Editing a nanobody against the sulfur reduction protein DsrE

The target was the sulfur reduction protein DsrE from Arenibacter, possibly a single domain of it.

Target sequence: MKTTFLRTSILILTFILGGTINAQEKKTNHYAVMTTKIQQLKPITLASASLLEEDGDLFGSFETIIYGKEVTSLTDKKLMEPYLKMAKEAKVTLVVCKMALNKFQVSEKDIPKEFKVVPNAFTYYLQLQKKGVMGLSL

Starting nanobody sequence, numbered sequentially rather than by an antibody scheme: EVQLVESGGGQVETGGSLRLSCQASGSVSSIQVLAWFRQRPGKEREFVATIFIVLEYITYGSSVKGRFTISRDNAKSTVYLQMNSLKPEDTAVYYCYARLDDGKSWGQGTQVTVSS

Modelled complex:
């Protein structure tokens, strides 16, 4: 008799706590990929498209971080146009390293406005990973 | 603004085929993604197939892969879903979906019923 009441009470409490916890928690997935090569933007963006489909509502964010000498290619609007469109399609945030822009003498005003500029790509990437972002460095 | 109109739903026997069509109109140049979703009785709306326009990338839900084919006629602003080897569990309302530069659009849905 006592054992039956205890089992019933545990089930009710567990169900209520489990239900509320699950209903109130929304874990989303966050991704970041670093690259120095513009040619890699398409396959990276295809990865985001695949994760969008897999995750559904659990998809949180996907950031592609560009650094290195090919930041000079960001000033070529004709080259960049298809990559900007692809990124928008697959919900990719394009990010660029300010230190790389400065090193290769590229002004922020001369690159597409879609780019988020961060002071240091390595620091930013590590900061994202500290927050649980799943990352790849190419 | 984009409007989507589905057609081609109906009743079919197990093992049969149907072809769904979705006509897009309005600001169709703003479409980034075209897709089919479905809602089975008592279930949540679920992903069926997607085309990413500029990427030229197509994906399928695991339960329809190999049986369903999504395609597009860009001249007619139409997306298709060819459904082959249909099963009773494919019975659902099928929805056309478009994601735009600034928003999204759903069709009204078309009923597909697969009889044993």
């Amino acid at each position: 008799m006592k054992t039956t009441f205890l089992r019933t009470s545990i089930l009710i409490l567990t169900f209520i706590l489990g239900g509320t916890i699950n209903a109130q928690e929304k874990k989303t997935n966050h991704y970041a990929v670093m690259t120095t090569k513009i040619q890699q933007l398409k396959p990276i963006t295809l990865a985001s498209a695949s994760l969008l489909e897999e995750d559904g509502d659990l998809f949180g964010s996907f950031e592609t971080i560009i650094y290195g000498k090919e930041v000079t290619s960001l000033t070529d609007k004709k080259l960049m146009e298809p990559y900007l469109k692809m990124a928008k399609e697959a919900k990719v945030t394009l990010v660029v390293c300010k230190m790389a822009l400065n090193k290769f003498q590229v002004s922020e005003k001369d690159i597409p406005k879609e780019f988020k500029v961060v002071p240091n790509a390595f620091t930013y990437y590590l900061q994202l990973q500290k927050k649980g972002v799943m990352g790849l460095s190419l | 603004e984009v409007q989507l109109v589905e057609s081609g739903g109906g009743q079919v026997e197990t093992g049969g085929s149907l072809r769904l069509s979705c006509q897009a109109s309005g600001s169709v140049s703003s479409i980034q993604v075209l897709a089919w979703f479905r809602q089975r009785p008592g279930k949540e709306r679920e992903f069926v197939a997607t085309i990413f326009i500029v990427l030229e990338y197509i994906t399928y839900g695991s339960s329809v892969k190999g049986r369903f084919t999504i395609s597009r006629d860009n001249a007619k602003s139409t997306v298709y879903l060819q459904m082959n080897s249909l099963k009773p569990e494919d019975t659902a309302v099928y929805y056309c979906y478009a994601r735009l530069d600034d928003g999204k659009s759903w069709g009204q849905g078309t009923q597909v019923t697969v009889s044993s």

All structures and effects on binding described here were computed rather than measured, with each outcome reflecting how a structure prediction model judged the interface.

The first trial changed Q to L at position 32, in the binder's CDR1, and the design ranked better than the start. Q32 had rested against the target's K88 and E89. L32 kept both contacts, and the binder's V54 gained one with the target's P82. Lysine and glutamate carry their charges on hydrocarbon stems, which leucine may have suited better than a polar amide did. This design became the parent sequence, the one on which further edits were made.

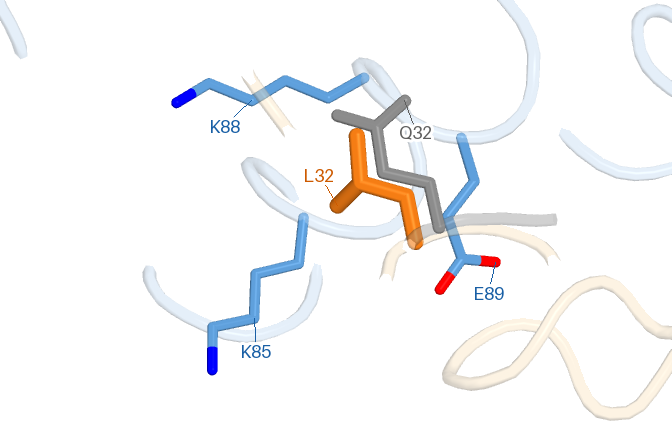
Q to L at position 32 beside the target's K85, K88 and E89, with the old side chain gray, the new one orange and target residues blue. Each close-up shows one of several predicted models, with close polar atoms joined by dashes; the text counts only contacts that most of the models share.

The second trial changed L to W at position 32, and it ranked far worse than the parent sequence. Where leucine had lain against the target's K88 and E89, there were no reliable contacts to compare, because the variant could not be placed on the target with confidence. The large indole ring may have been too bulky for the site. L32 stayed.

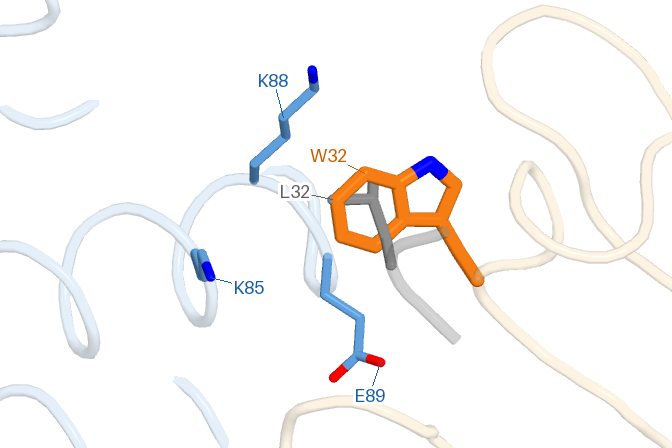
L to W at position 32, with the target's K85, K88 and E89.

In the third trial, T to R at position 50 in CDR2 ranked higher. The short threonine had only grazed the target's E53, whereas arginine lay against it and formed a salt bridge. A longer reach and a positive charge plausibly made a better partner for this acidic helix residue. R50 joined L32 in the parent sequence.

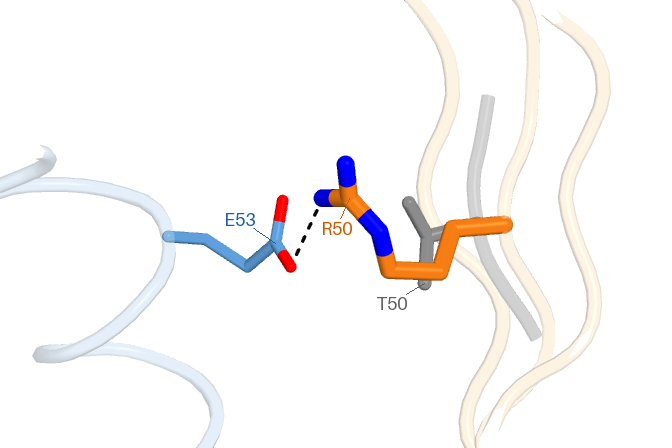
T to R at position 50, with the target's E53.

Next came F to Y at position 52, also in CDR2, which ranked better. Phenylalanine had contacted the target's A49, E53 and E89. Tyrosine preserved all of that and added a hydrogen bond to E53. Since the two side chains differ only by a hydroxyl, that bond was the likely source of the gain: a small edit can add a polar contact while leaving the existing packing intact. The parent sequence now carried L32, R50 and Y52.

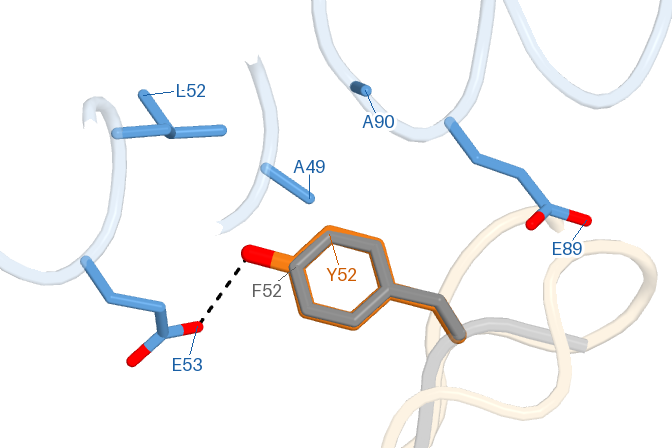
F to Y at position 52, among the target's A49, L52, E53, E89 and A90.

With L to F at position 55 in CDR2, the fifth trial ranked far lower. L55 had nestled against the target's T45, L46 and M86, while its backbone made a hydrogen bond to E89. The phenylalanine variant gave no trustworthy binding arrangement. Both side chains are hydrophobic, so the trouble was probably shape, with a rigid ring fitting poorly where a smaller, branched chain had sat. The edit was dropped.

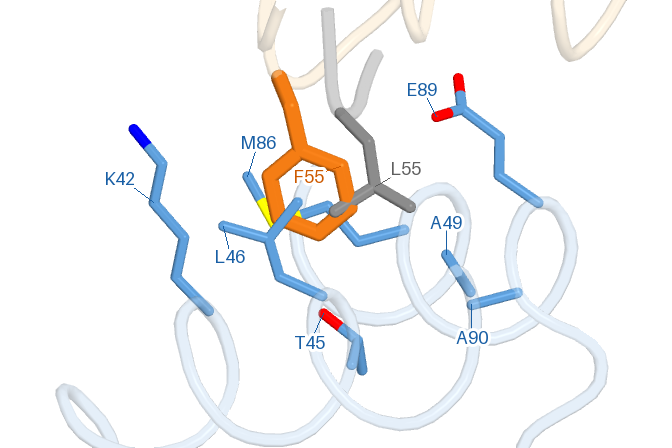
L to F at position 55, with target residues including T45, L46, M86 and E89.

The sixth trial changed L to F at position 32 and ranked far worse. F32 touched the target's K88 and E89 just as leucine had, so the contacts did not explain the fall. Together with the tryptophan result, it suggested that this position tolerated aromatic bulk poorly. The parent sequence kept its leucine.

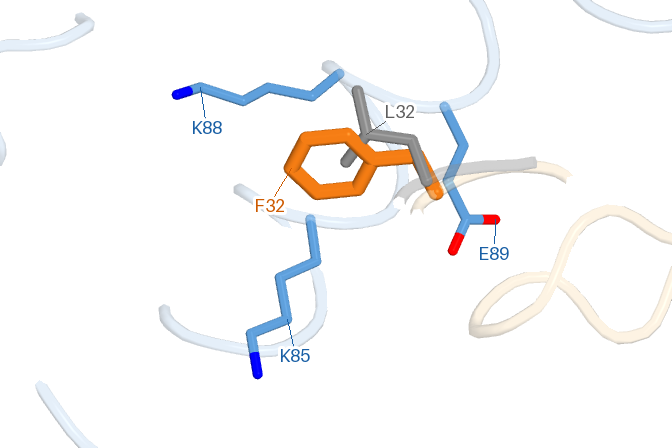
L to F at position 32, beside the target's K85, K88 and E89.

Y to N at position 52, the seventh trial, ranked far lower. Tyrosine had packed against the target's A49, E53 and E89 and hydrogen-bonded to E53, but with asparagine the model found no dependable placement. Asparagine can form hydrogen bonds, yet it is much shorter and presumably could not replace the ring's broad surface. Y52 was retained.

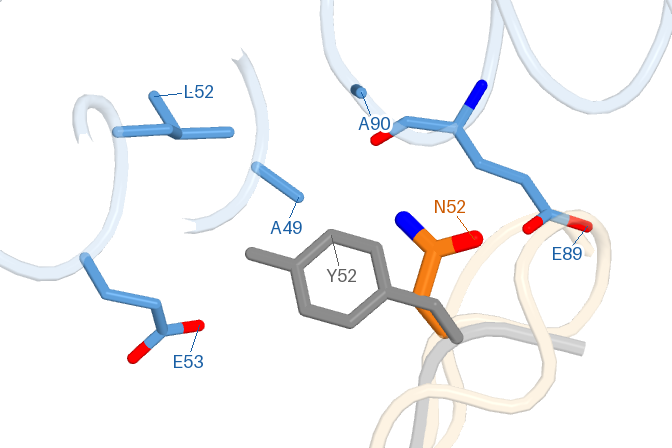
Y to N at position 52, laid onto the parent sequence's pose, with the target's A49, L52, E53, E89 and A90.

The eighth trial changed L to P at position 32, and the result ranked far worse. Proline still touched the target's E89 but no longer reached K88. Elsewhere, the binder's D101 came into contact with K88, and its V54 lost the target's P82. Proline is compact and restricts the backbone, so it may have both removed useful packing and reshaped CDR1. The edit was not carried forward.

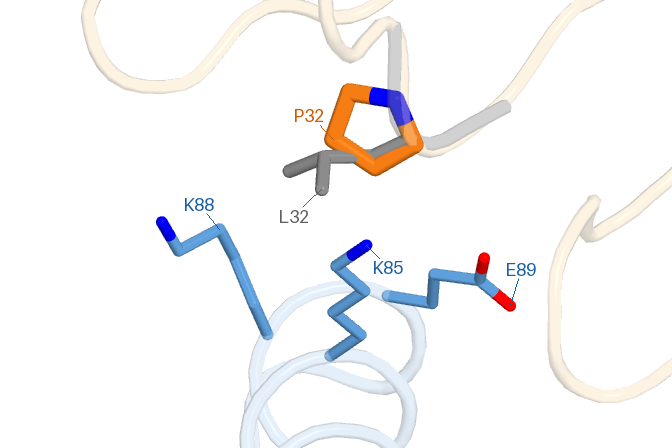
L to P at position 32, near the target's K85, K88 and E89.

After R to N at position 50, the ninth trial ranked about the same as the parent sequence. Arginine's packing and salt bridge with the target's E53 gave way to a hydrogen bond with that residue. The binder also lost the hydrogen bond from its T59 to E53, and the contact from its V54 to the target's P82. This tempered the reading of the third trial: a direct polar contact with E53, which threonine had lacked, may have mattered more than positive charge. With no gain from the edit, R50 stayed.

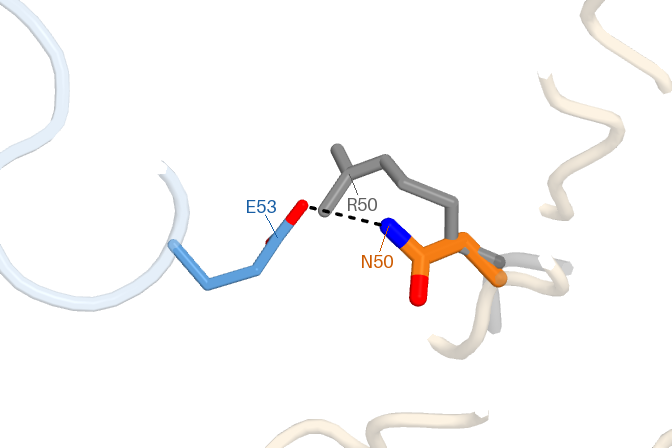
R to N at position 50, with the target's E53.

The tenth trial, L to P at position 55, ranked far lower. The variant had no reliable modelled position on the target. Proline offers less side chain to lay against the target's T45, L46 and M86, and it lacks the backbone amide hydrogen that leucine probably used to bond to E89. Either loss, or a distorted loop, could have been responsible. L55 remained.

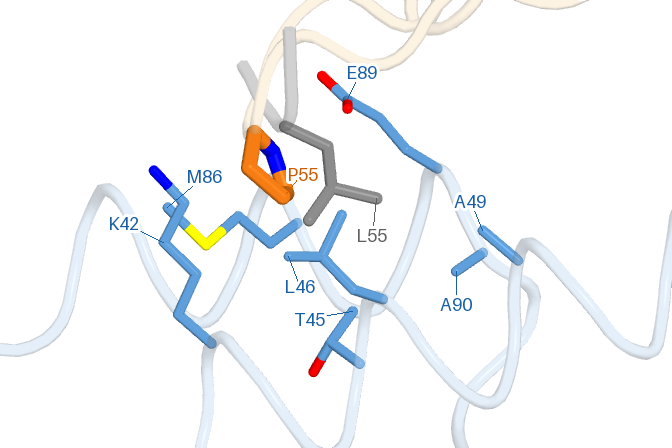
L to P at position 55, laid onto the parent sequence's pose, with target residues including T45, L46, M86 and E89.

In the eleventh trial, Y to K at position 52 ranked far worse. Lysine kept contact with the target's A49 and E89, and it formed a salt bridge with E53 in place of tyrosine's packing and hydrogen bond. The binder's R50 also stopped packing against E53. A flexible chain was apparently a poor substitute for the ring, and two neighbouring positive charges may have competed for one glutamate. A new salt bridge was thus no guarantee of a better design, and Y52 stayed.

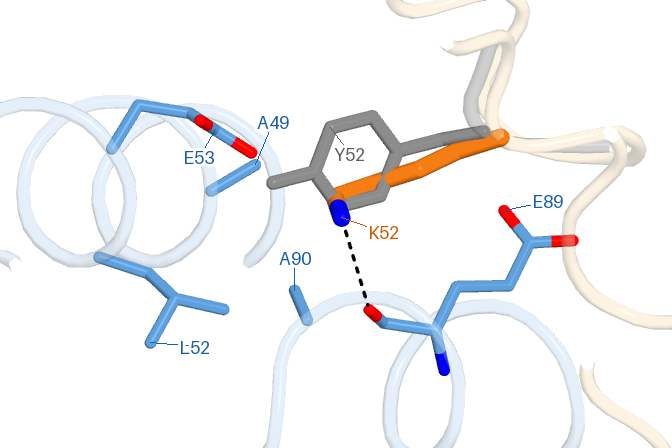
Y to K at position 52, among the target's A49, L52, E53, E89 and A90.

The twelfth trial changed R to H at position 99, in CDR3, and ranked lower. R99 had hydrogen-bonded to the backbone of the target's E89, although it sat close to the like charge of K91. Histidine made no consistent contact with the target. Any relief from charge repulsion seemed to be outweighed by losing the bond that the longer arginine could reach. R99 was kept.

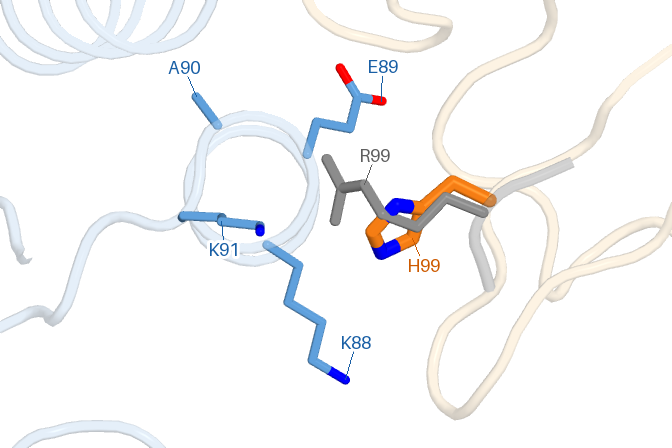
R to H at position 99, with the target's K88, E89, A90 and K91.

For the thirteenth trial the edit was Y to D at position 52, and the design ranked far worse. No convincing complex was predicted. Aspartate removed the ring that had lain against the target's A49, E53 and E89, and it would have put a negative charge near both glutamates. Repulsion may have contributed, but neutral and positive replacements had also fared badly, making the missing ring the likelier common cause. The parent sequence was unchanged.

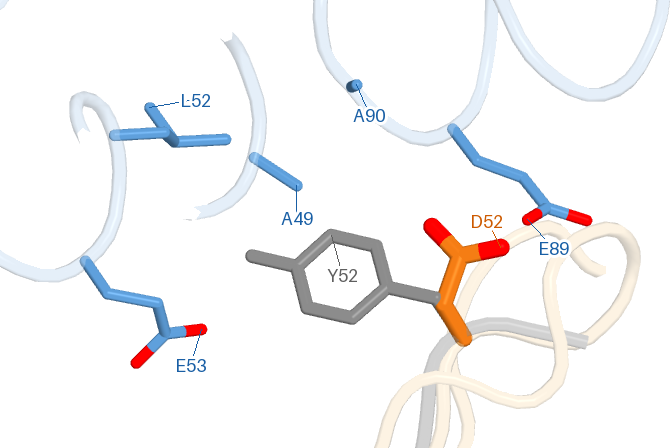
Y to D at position 52, laid onto the parent sequence's pose, with the target's A49, L52, E53, E89 and A90.

I to L at position 53 in CDR2 left the fourteenth trial ranking roughly level with the parent sequence. Both residues met the target through a backbone hydrogen bond to E89. A contact made by the main chain can survive a swap between similar side chains, which probably explained the indifference. I53 stayed in place.

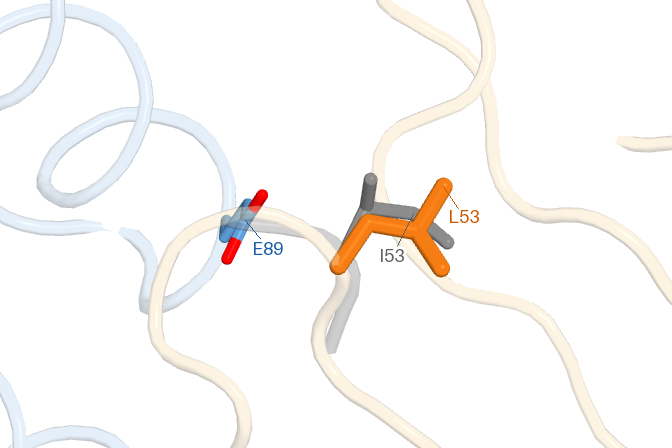
I to L at position 53 of the binder, with the target's E89.

The fifteenth trial changed R to N at position 99 and ranked worse. Asparagine removed the positive charge near the target's K91, but it lost the hydrogen bond to the backbone of E89 and found no lasting contact of its own. As with histidine, a polar group on a shorter side chain appeared unable to span the gap. The edit was discarded.

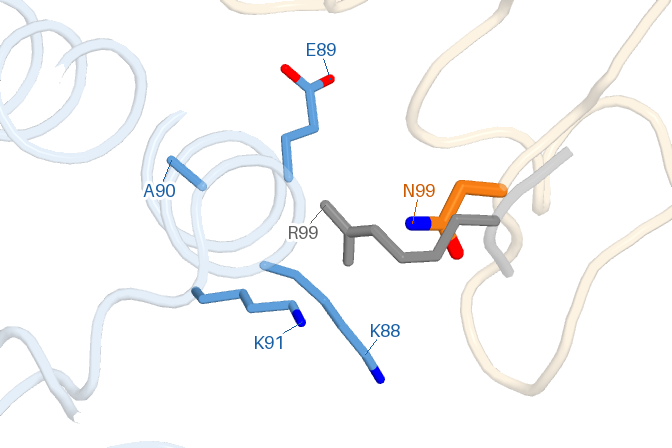
R to N at position 99, beside the target's K88, E89, A90 and K91.

In the sixteenth trial, Y to Q at position 57 in CDR2 ranked lower. Tyrosine had spread across the target's L46, A49 and S50, whereas glutamine touched only L46. Small residues such as alanine and serine leave a shallow surface on a helix, which a flat ring probably covered better than a narrow polar chain. Y57 was retained.

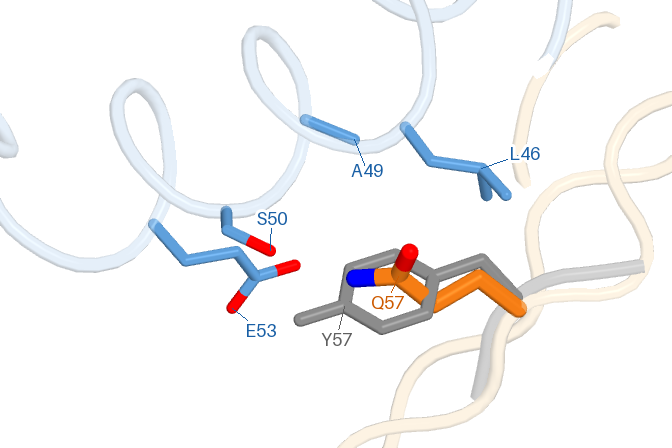
Y to Q at position 57, with the target's L46, A49, S50 and E53.

The best design overall came from the fourth trial and combined Q to L at position 32, T to R at position 50 and F to Y at position 52. It ranked far better than the start, and its interface was predicted with confidence.

Final sequence: EVQLVESGGGQVETGGSLRLSCQASGSVSSILVLAWFRQRPGKEREFVARIYIVLEYITYGSSVKGRFTISRDNAKSTVYLQMNSLKPEDTAVYYCYARLDDGKSWGQGTQVTVSS

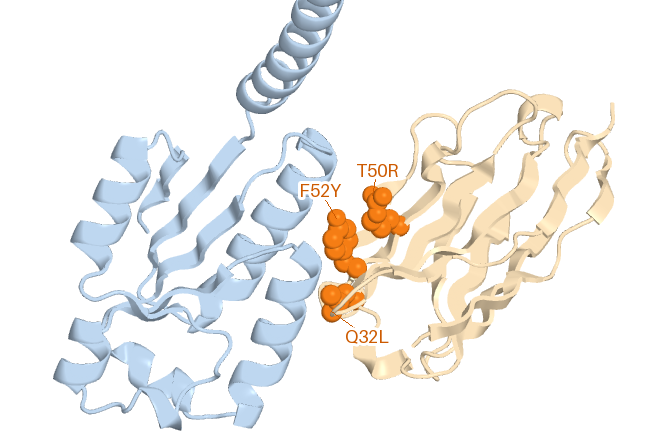
The whole final complex, with the target pale blue, the binder pale orange and the side chains that differ from the start as orange spheres.

The predictions favored a binder that covered the target's helical surface mainly with CDR2 and engaged two glutamates, E53 and E89. At binder position 52 they favored an aromatic ring, best of all tyrosine with its hydrogen bond to the target's E53. Position 50 suited a side chain able to bond to that same glutamate, with arginine and asparagine about equal. Leucine was the best residue tried at position 32, against the target's K88 and E89, and at position 55, against T45, L46 and M86. Position 57 did better with tyrosine's broad ring, and position 99 with arginine's reach to the backbone of E89.

The backbone of binder residues 53 to 55 also bonded to the target's E89, and position 53 accepted either isoleucine or leucine. In the final model, the binder's V54 lay against the target's P82, K85, M86 and E89, its T59 hydrogen-bonded to E53, and its D101 formed a salt bridge with K88, although no edit tested those three positions. The predictions disfavored aromatic rings or proline at positions 32 and 55, loss of the ring at 52 or 57, and shorter side chains at 99, even when an edit offered a new salt bridge or removed a like charge.